# An antibody Fv against a Skermanella PAS domain-containing protein

The starting design is an antibody Fv modelled against a PAS domain-containing protein from Skermanella. Its VL loops lie along a target helix, CDR-H2 covers a hydrophobic patch on the strands, and CDR-H3 touches both helix and strand.

Target: MPRRLDIDPAEFPVPLPNLLLLNILDGKPWFTYRVAGAKLSWLYRRPLTGQPLGEGMPEPERTELIAGAMSVASSGMPGYRRGDLGWCGRDYLDFEELLLPLAGADGGTAMILGIMMISDPQGKDC

Starting design: VH: QVQLVQSGAEVKKPGASVKVSCKASGYTFSTLVINWMRQAPGQGLEWMGWILDFFDLTTYADKFQGRVTFTLDTSISTAYMELSRLRSDDTAVYYCARQLNRIPLFGKDYWGQGTLVTVSS VL: DVVMTQSPLSLPVTLGQPASISCRSSQSLVGIPGINFLHWYLQKPGQSPQLLIYLASNRYSGVPDRFSGSGSGTDFTLKISRVEAEDVGVYYCMQILQAPPTFGQGTKLEIK

Here is the predicted structure of the unmutated complex.
Amino acid sequence: MPRRLDIDPAEFPVPLPNLLLLNILDGKPWFTYRVAGAKLSWLYRRPLTGQPLGEGMPEPERTELIAGAMSVASSGMPGYRRGDLGWCGRDYLDFEELLLPLAGADGGTAMILGIMMISDPQGKDC
Amino acid sequence: QVQLVQSGAEVKKPGASVKVSCKASGYTFSTLVINWMRQAPGQGLEWMGWILDFFDLTTYADKFQGRVTFTLDTSISTAYMELSRLRSDDTAVYYCARQLNRIPLFGKDYWGQGTLVTVSS
Amino acid sequence: DVVMTQSPLSLPVTLGQPASISCRSSQSLVGIPGINFLHWYLQKPGQSPQLLIYLASNRYSGVPDRFSGSGSGTDFTLKISRVEAEDVGVYYCMQILQAPPTFGQGTKLEIK
Repeated sequence: MPRRLDIDPAEFPVPLPNLLLLNILDGKPWFTYRVAGAKLSWLYRRPLTGQPLGEGMPEPERTELIAGAMSVASSGMPGYRRGDLGWCGRDYLDFEELLLPLAGADGGTAMILGIMMISDPQGKDC
Repeated sequence: QVQLVQSGAEVKKPGASVKVSCKASGYTFSTLVINWMRQAPGQGLEWMGWILDFFDLTTYADKFQGRVTFTLDTSISTAYMELSRLRSDDTAVYYCARQLNRIPLFGKDYWGQGTLVTVSS
Repeated sequence: DVVMTQSPLSLPVTLGQPASISCRSSQSLVGIPGINFLHWYLQKPGQSPQLLIYLASNRYSGVPDRFSGSGSGTDFTLKISRVEAEDVGVYYCMQILQAPPTFGQGTKLEIK
């Protein structure tokens, strides 16, 4: 079972403002942002780096986000979703979010790489 | 309404290969995760792996590594599973299932109808 | 691999009576406290599997209230409060906490 992305992220352009990296912890809060691109901080109206995943989100969205990240980390499957940003006051924007497991030296999942792509109602990238 | 339509049943001899198609319709095209499962007669379901169109990534269950190849043609929204060096115990119904959730959920609207592959000498 | 063991494997039931299906995993399916990474599916005759219950206890959209899931850790139960003719088929539990995802052997529910 692969727990590692078989491609080097440097081989594919990943816009830094749309990038996130999650640390995986043994207990609460289970995930923290190691890296959060500027667009993510702008969308969530707060700095994210160092903060727990899902901090400030209403339930059940917070729990579902964490459970999704846990599924990615433990099963090695990607996590994908689409939606709008209405819960944080930006219901005029759509997003796609992809979470990918990154392998560590021991072959388990060491981190999660995330990409959030945001568009307006006409599909224009922001 | 997302619909997955798979290719028709196939009969193969041991040692041959089979390629099953899975065409998705009823949605606008974006990132697509397709899982492949199979079910041998009288047996439970068995997960084979997945393909993701973003970065053209694939993962194969260890049991099938080296014999299975997943491909995806995003221009026609069609995924393919090719299984080589077929054996009689590869006789099964093969299913594709689309994944749209952070937690893998394979709801009823996300499964193809199944493709029977019979391997007999 | 995580082994999923269902019982019974065959379950004849009289219409209108309750049914109960057990699923046991070889390892705990708790990923986050209170969250068990286990799903229940029904495969009706001639159909592909359909999701009934996700994360042990949550009914999927459109699933009748007579279906409920419970359990934690390694022991899980699917209950049908009043079996109807449309409930005939094979029920599977599936774990998604560890790769590869694995399924139970199935429980065939029949009307006797």

Numbering is sequential along each chain. Binder residues carry VH or VL, and all others belong to the target. Every structure and outcome here is a computed view of the interface, with no laboratory measurement behind it. Each step is compared with the incumbent, the best design so far, and only improvements are carried forward.

## CDR-H3 and the neighbouring VL surface

Q: VH R102N replaces an arginine that forms a salt bridge with E64 and rests against L65 and R81. VL I96M replaces a residue that grazes S71, S74 and S75. Would the pair likely compromise the binder's hold?

A: Unlikely; the predicted hold stays about the same, and the incumbent remains. VH N102 makes a backbone hydrogen bond with Y80, and VL M96 reaches M77. These contacts may offset the lost salt bridge.

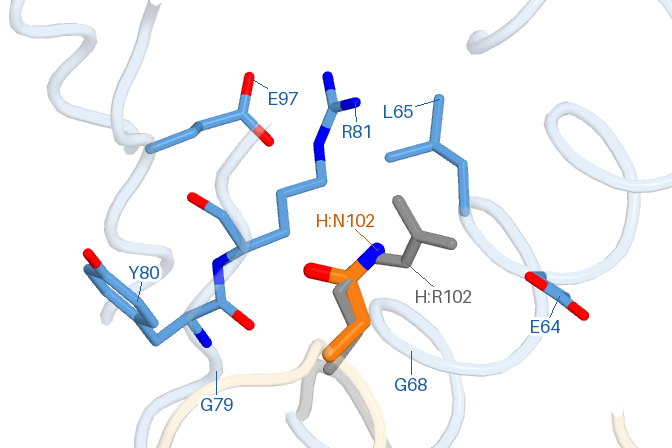
VH R102N near target E64, Y80 and R81, with the old side chain gray, the new one orange and target residues blue. Dashes in these pictures mark polar contacts in a single prediction; the text follows the consensus of the predictions, so the two can differ.

Q: VH P104 rests on M77. Any binding penalty from VH P104S?

A: None; it is a predicted bonus, and this variant becomes the incumbent. The serine has no steady target contact at this stage, but VH Q99 meets Y80 and VH R102 no longer crowds the positive R81. Removing proline's backbone constraint may let the loop settle more comfortably.

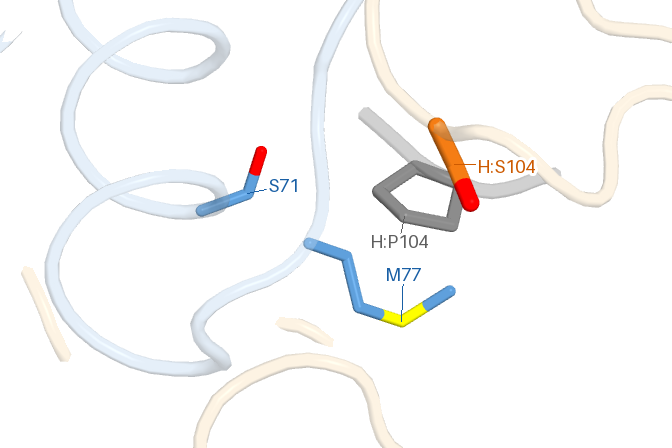
VH P104S near target S71 and M77.

Q: VH L105 has no lasting target contact, and VL G31 only brushes M70. Is VH L105R with VL G31Q a gain or a loss for binding, in your view?

A: Seemingly a large gain, as modelled, and both substitutions are kept. VL Q31 lies against M70, while VH R105 just reaches E64. Glutamine offers surface that glycine lacks, and arginine may suit the acidic neighbourhood, but neither can be credited alone.

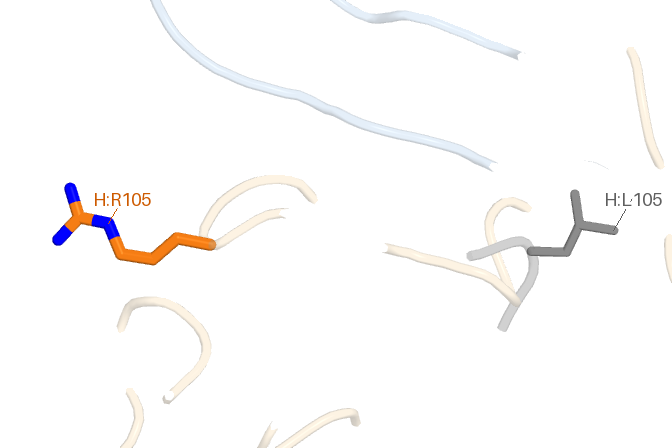
VH L105R, with the old binder laid onto the new pose.

Q: VH F106, which starts on M77, now only skims R82 and G83. Would VH F106N likely compromise the hold?

A: Unlikely; the hold is predicted to tighten, giving a new incumbent. The asparagine has no steady target partner. Some contacts elsewhere lapse, but VH L52, VH F54 and VH L57 gain L98, V14 and L5, respectively. Shedding a bulky, underused ring may help CDR-H2 seat itself.

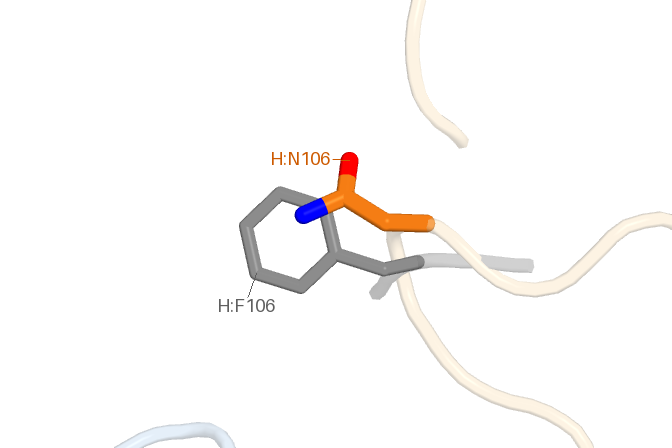
VH F106N, with the old binder superimposed on the new pose.

Q: VH R102 now sits among G68, V72, G79, Y80, R81 and L99, forming a salt bridge with E97 despite the positive charge of R81. Any binding penalty from VH R102D?

A: Yes, a predicted penalty, so the incumbent stands. Aspartate keeps Y80 and pairs with R82, and the pose shifts. A short, negative side chain probably can neither fill the arginine's site nor complement E97.

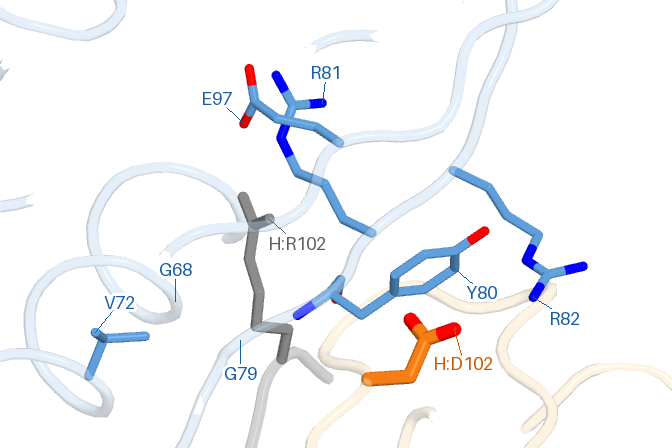
VH R102D among target V72, Y80, R81, R82 and E97.

Q: The framework residue VL Y54 leans on E64 and hydrogen bonds to it. Would you call VL Y54N a gain or a loss for binding?

A: Seemingly a large loss in the prediction, and it is dropped. Asparagine holds no steady target contact. Although it can form hydrogen bonds, it is probably too short to reach E64.

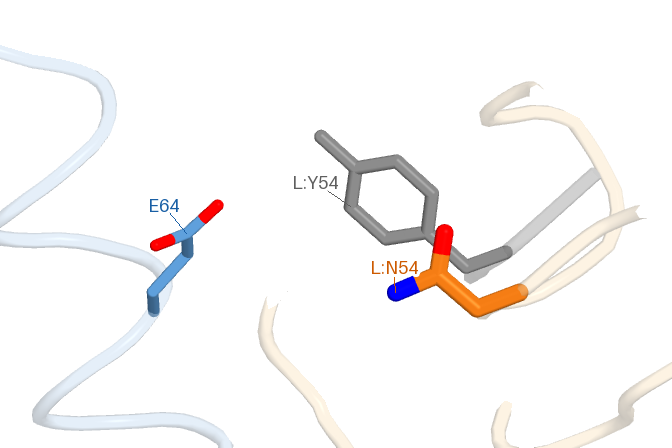
VL Y54N beside target E64.

Q: VH R102 still lies between the helix and strands, paired with E97. Would VH R102P likely compromise the hold?

A: Yes, the predicted hold suffers greatly, and arginine stays. Proline makes no lasting contact, and VH N101 loses its hydrogen bond to the M77 backbone. Besides lacking reach and charge, proline may distort the loop.

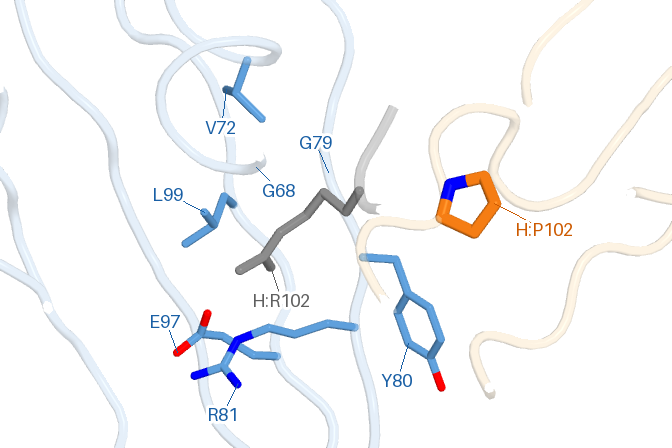
VH R102P among target G68, V72, Y80, E97 and L99.

Q: VH R102Q replaces that same partner of E97. VL L97S replaces a leucine that touches S74 and bonds through its backbone to S74 and S75. Any binding penalty from the pair?

A: Yes, a computed penalty, and neither is kept. VH Q102 finds no steady partner, and VL S97 retains only the bond to S74. The step cannot separate their effects, though it fits a need for arginine. The earlier tolerance of VH R102N, itself part of a pair, comes before arginine engages E97.

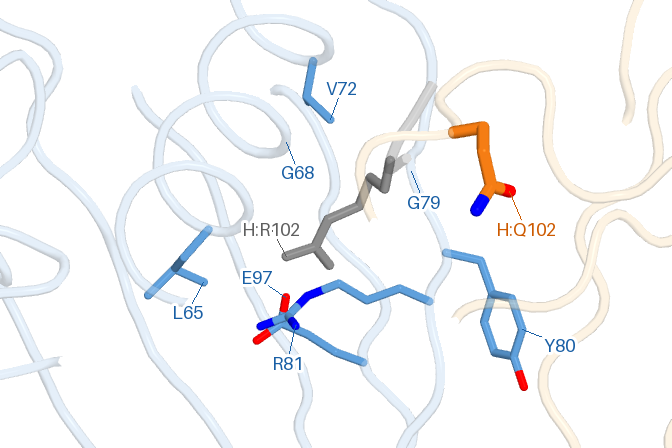
VH R102Q near target V72, Y80, R81 and E97.

Q: VH Q99 lies against Y80. In your view, is VH Q99G a gain or a loss for binding?

A: Seemingly neither; the prediction is a wash, so glutamine stays. Glycine hardly reaches Y80, but VH V33 picks up P78 and L98, which may compensate.

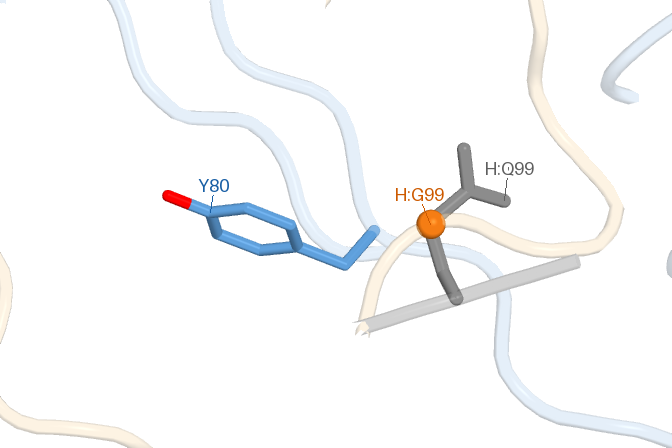
VH Q99G beside target Y80.

## CDR-H2 and the VL loops along the helix

Q: VH D56 makes no consistent contact with the target. Would VH D56G likely loosen the hold?

A: Unlikely; the modelled hold is about the same, and the incumbent remains. Glycine makes no steady contact either, suggesting that this side chain contributes little.

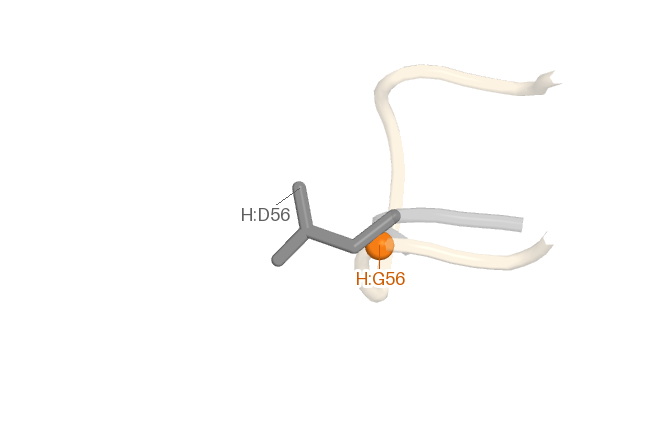
Close-up of VH D56G.

Q: VL F37 covers A67 and M70, while VL L97 engages S74 and S75. Any binding penalty from VL F37Y with VL L97T?

A: None is predicted, and no bonus either, so the pair is set aside. Tyrosine hydrogen bonds to the A67 backbone and trades M70 for S71. Threonine keeps the backbone bonds but gives up packing against S74. The gains and losses may cancel.

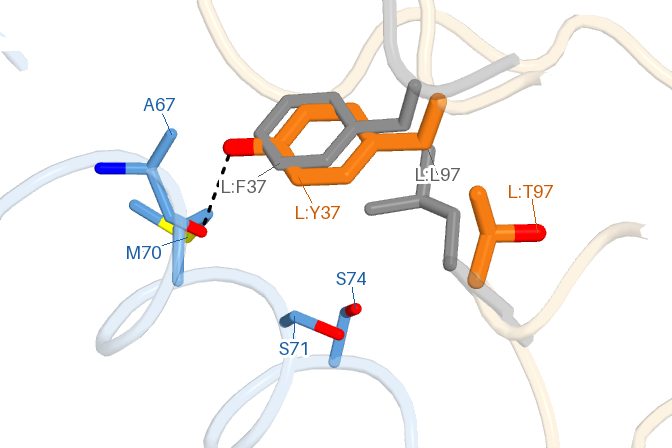
VL F37Y and VL L97T near target A67, M70, S71 and S74.

Q: VH F54 nestles against V14, L100 and I115. Would you judge VH F54Y a gain or a loss for binding?

A: Seemingly a wash, as computed, and phenylalanine stays. Tyrosine keeps I115 and meets L98 in place of V14 and L100. Either aromatic ring appears to suit this hydrophobic patch.

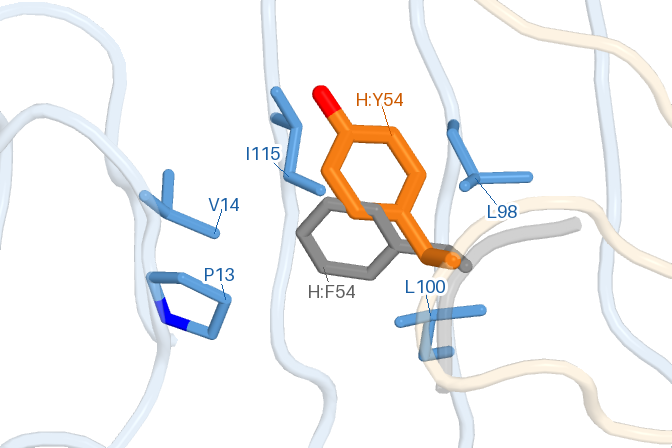
VH F54Y among target V14, L98, L100 and I115.

## CDR-H1 and the strands

Q: VH F29 touches E96 and M117, with a backbone hydrogen bond to E96. Would VH F29H likely compromise the hold?

A: Unlikely; the predicted hold barely changes, and the incumbent stands. Histidine still touches both residues and hydrogen bonds to D125, though the bond to E96 lapses. Its ring probably fills much the same space.

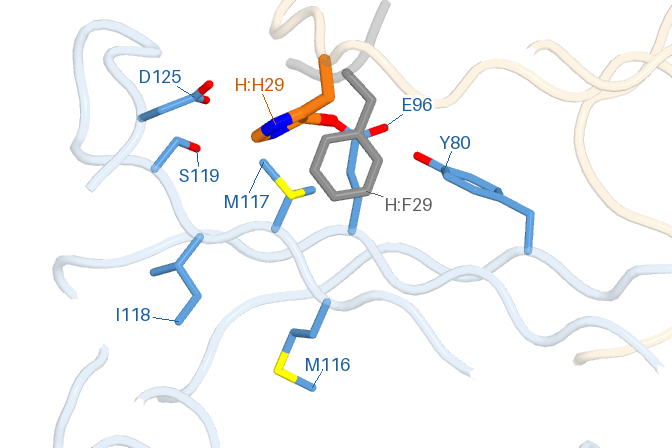
VH F29H near target E96, M117 and D125.

Q: VH G26 only grazes R82. Any binding penalty from VH G26N?

A: None is expected, nor any bonus, so glycine stays. The new residue's backbone hydrogen bonds to R82. Such a bond at the rim may do little more than replace one with water.

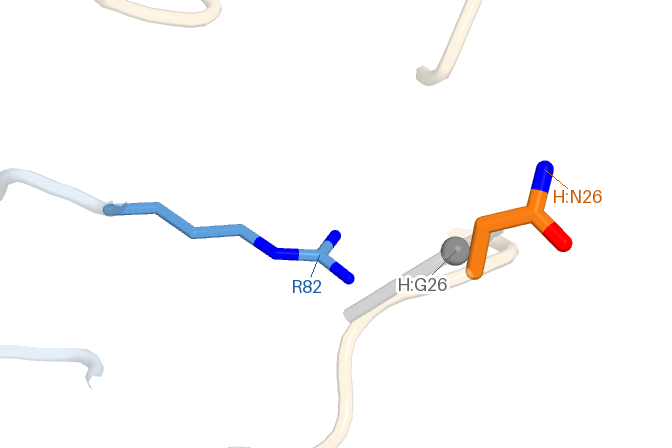
VH G26N beside target R82.

## CDR-L3 and the edge of CDR-H2

Q: VL P101 presses against M77. Is VL P101D a gain or a loss for binding, as you see it?

A: Seemingly a large loss in predicted binding, and proline stays. Aspartate scarcely touches M77, and VH N101 loses its hydrogen bonds to the M77 and P78 backbone. A charge probably suits this nonpolar spot poorly, and proline may also help shape the loop.

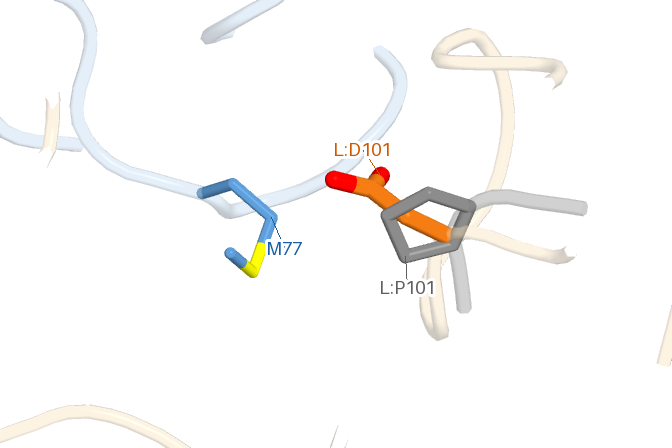
VL P101D beside target M77.

Q: VH T58 has no steady partner on the target. Would VH T58K likely compromise the hold?

A: Unlikely; the computed hold stays about the same, and threonine is retained. Lysine also finds no steady partner, and nearby contacts rearrange without clear benefit.

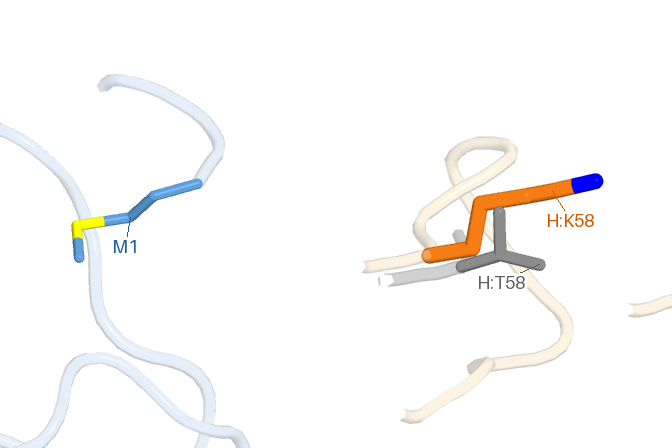
VH T58K near target M1.

## What the target wants from a binder

The best design in the series carries VH P104S, VH L105R, VH F106N and VL G31Q. It is predicted to bind far better than the start, and its interface is modelled with confidence.

Best design: VH: QVQLVQSGAEVKKPGASVKVSCKASGYTFSTLVINWMRQAPGQGLEWMGWILDFFDLTTYADKFQGRVTFTLDTSISTAYMELSRLRSDDTAVYYCARQLNRISRNGKDYWGQGTLVTVSS VL: DVVMTQSPLSLPVTLGQPASISCRSSQSLVQIPGINFLHWYLQKPGQSPQLLIYLASNRYSGVPDRFSGSGSGTDFTLKISRVEAEDVGVYYCMQILQAPPTFGQGTKLEIK

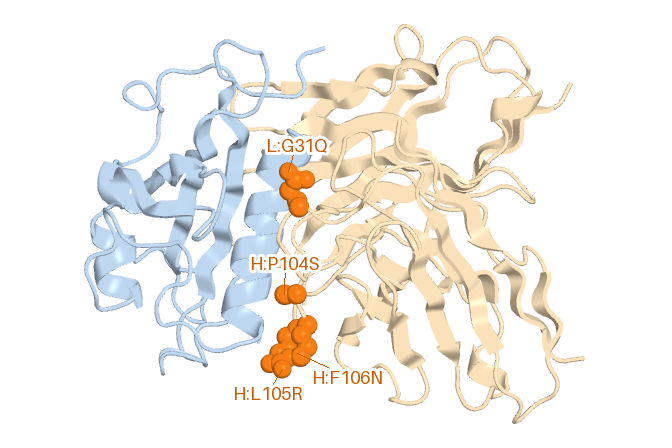
The whole final complex, with the target pale blue, the binder pale orange and side chains that differ from the start as orange spheres.

In this pose, the predictions favor a long, positive arginine at VH 102 reaching E97, a tyrosine at VL 54 meeting E64, and a nonpolar proline at VL 101 against M77. VH W47 and VH W50 also surround M77, while the aromatic VH F54 and VH F55 cover the hydrophobic patch around L100. Tyrosine serves about as well at VH 54, as does histidine for the phenylalanine at VH 29.

In CDR-H3, the predictions prefer small polar residues, serine at VH 104 and asparagine at VH 106, to proline and phenylalanine. They favor arginine at VH 105 together with glutamine at VL 31, while the substitutions tried at VH 26, 56, 58 and 99 make little difference. They argue against aspartate, proline and possibly glutamine at VH 102, against shortening VL Y54 to asparagine, and against a negative charge at VL 101.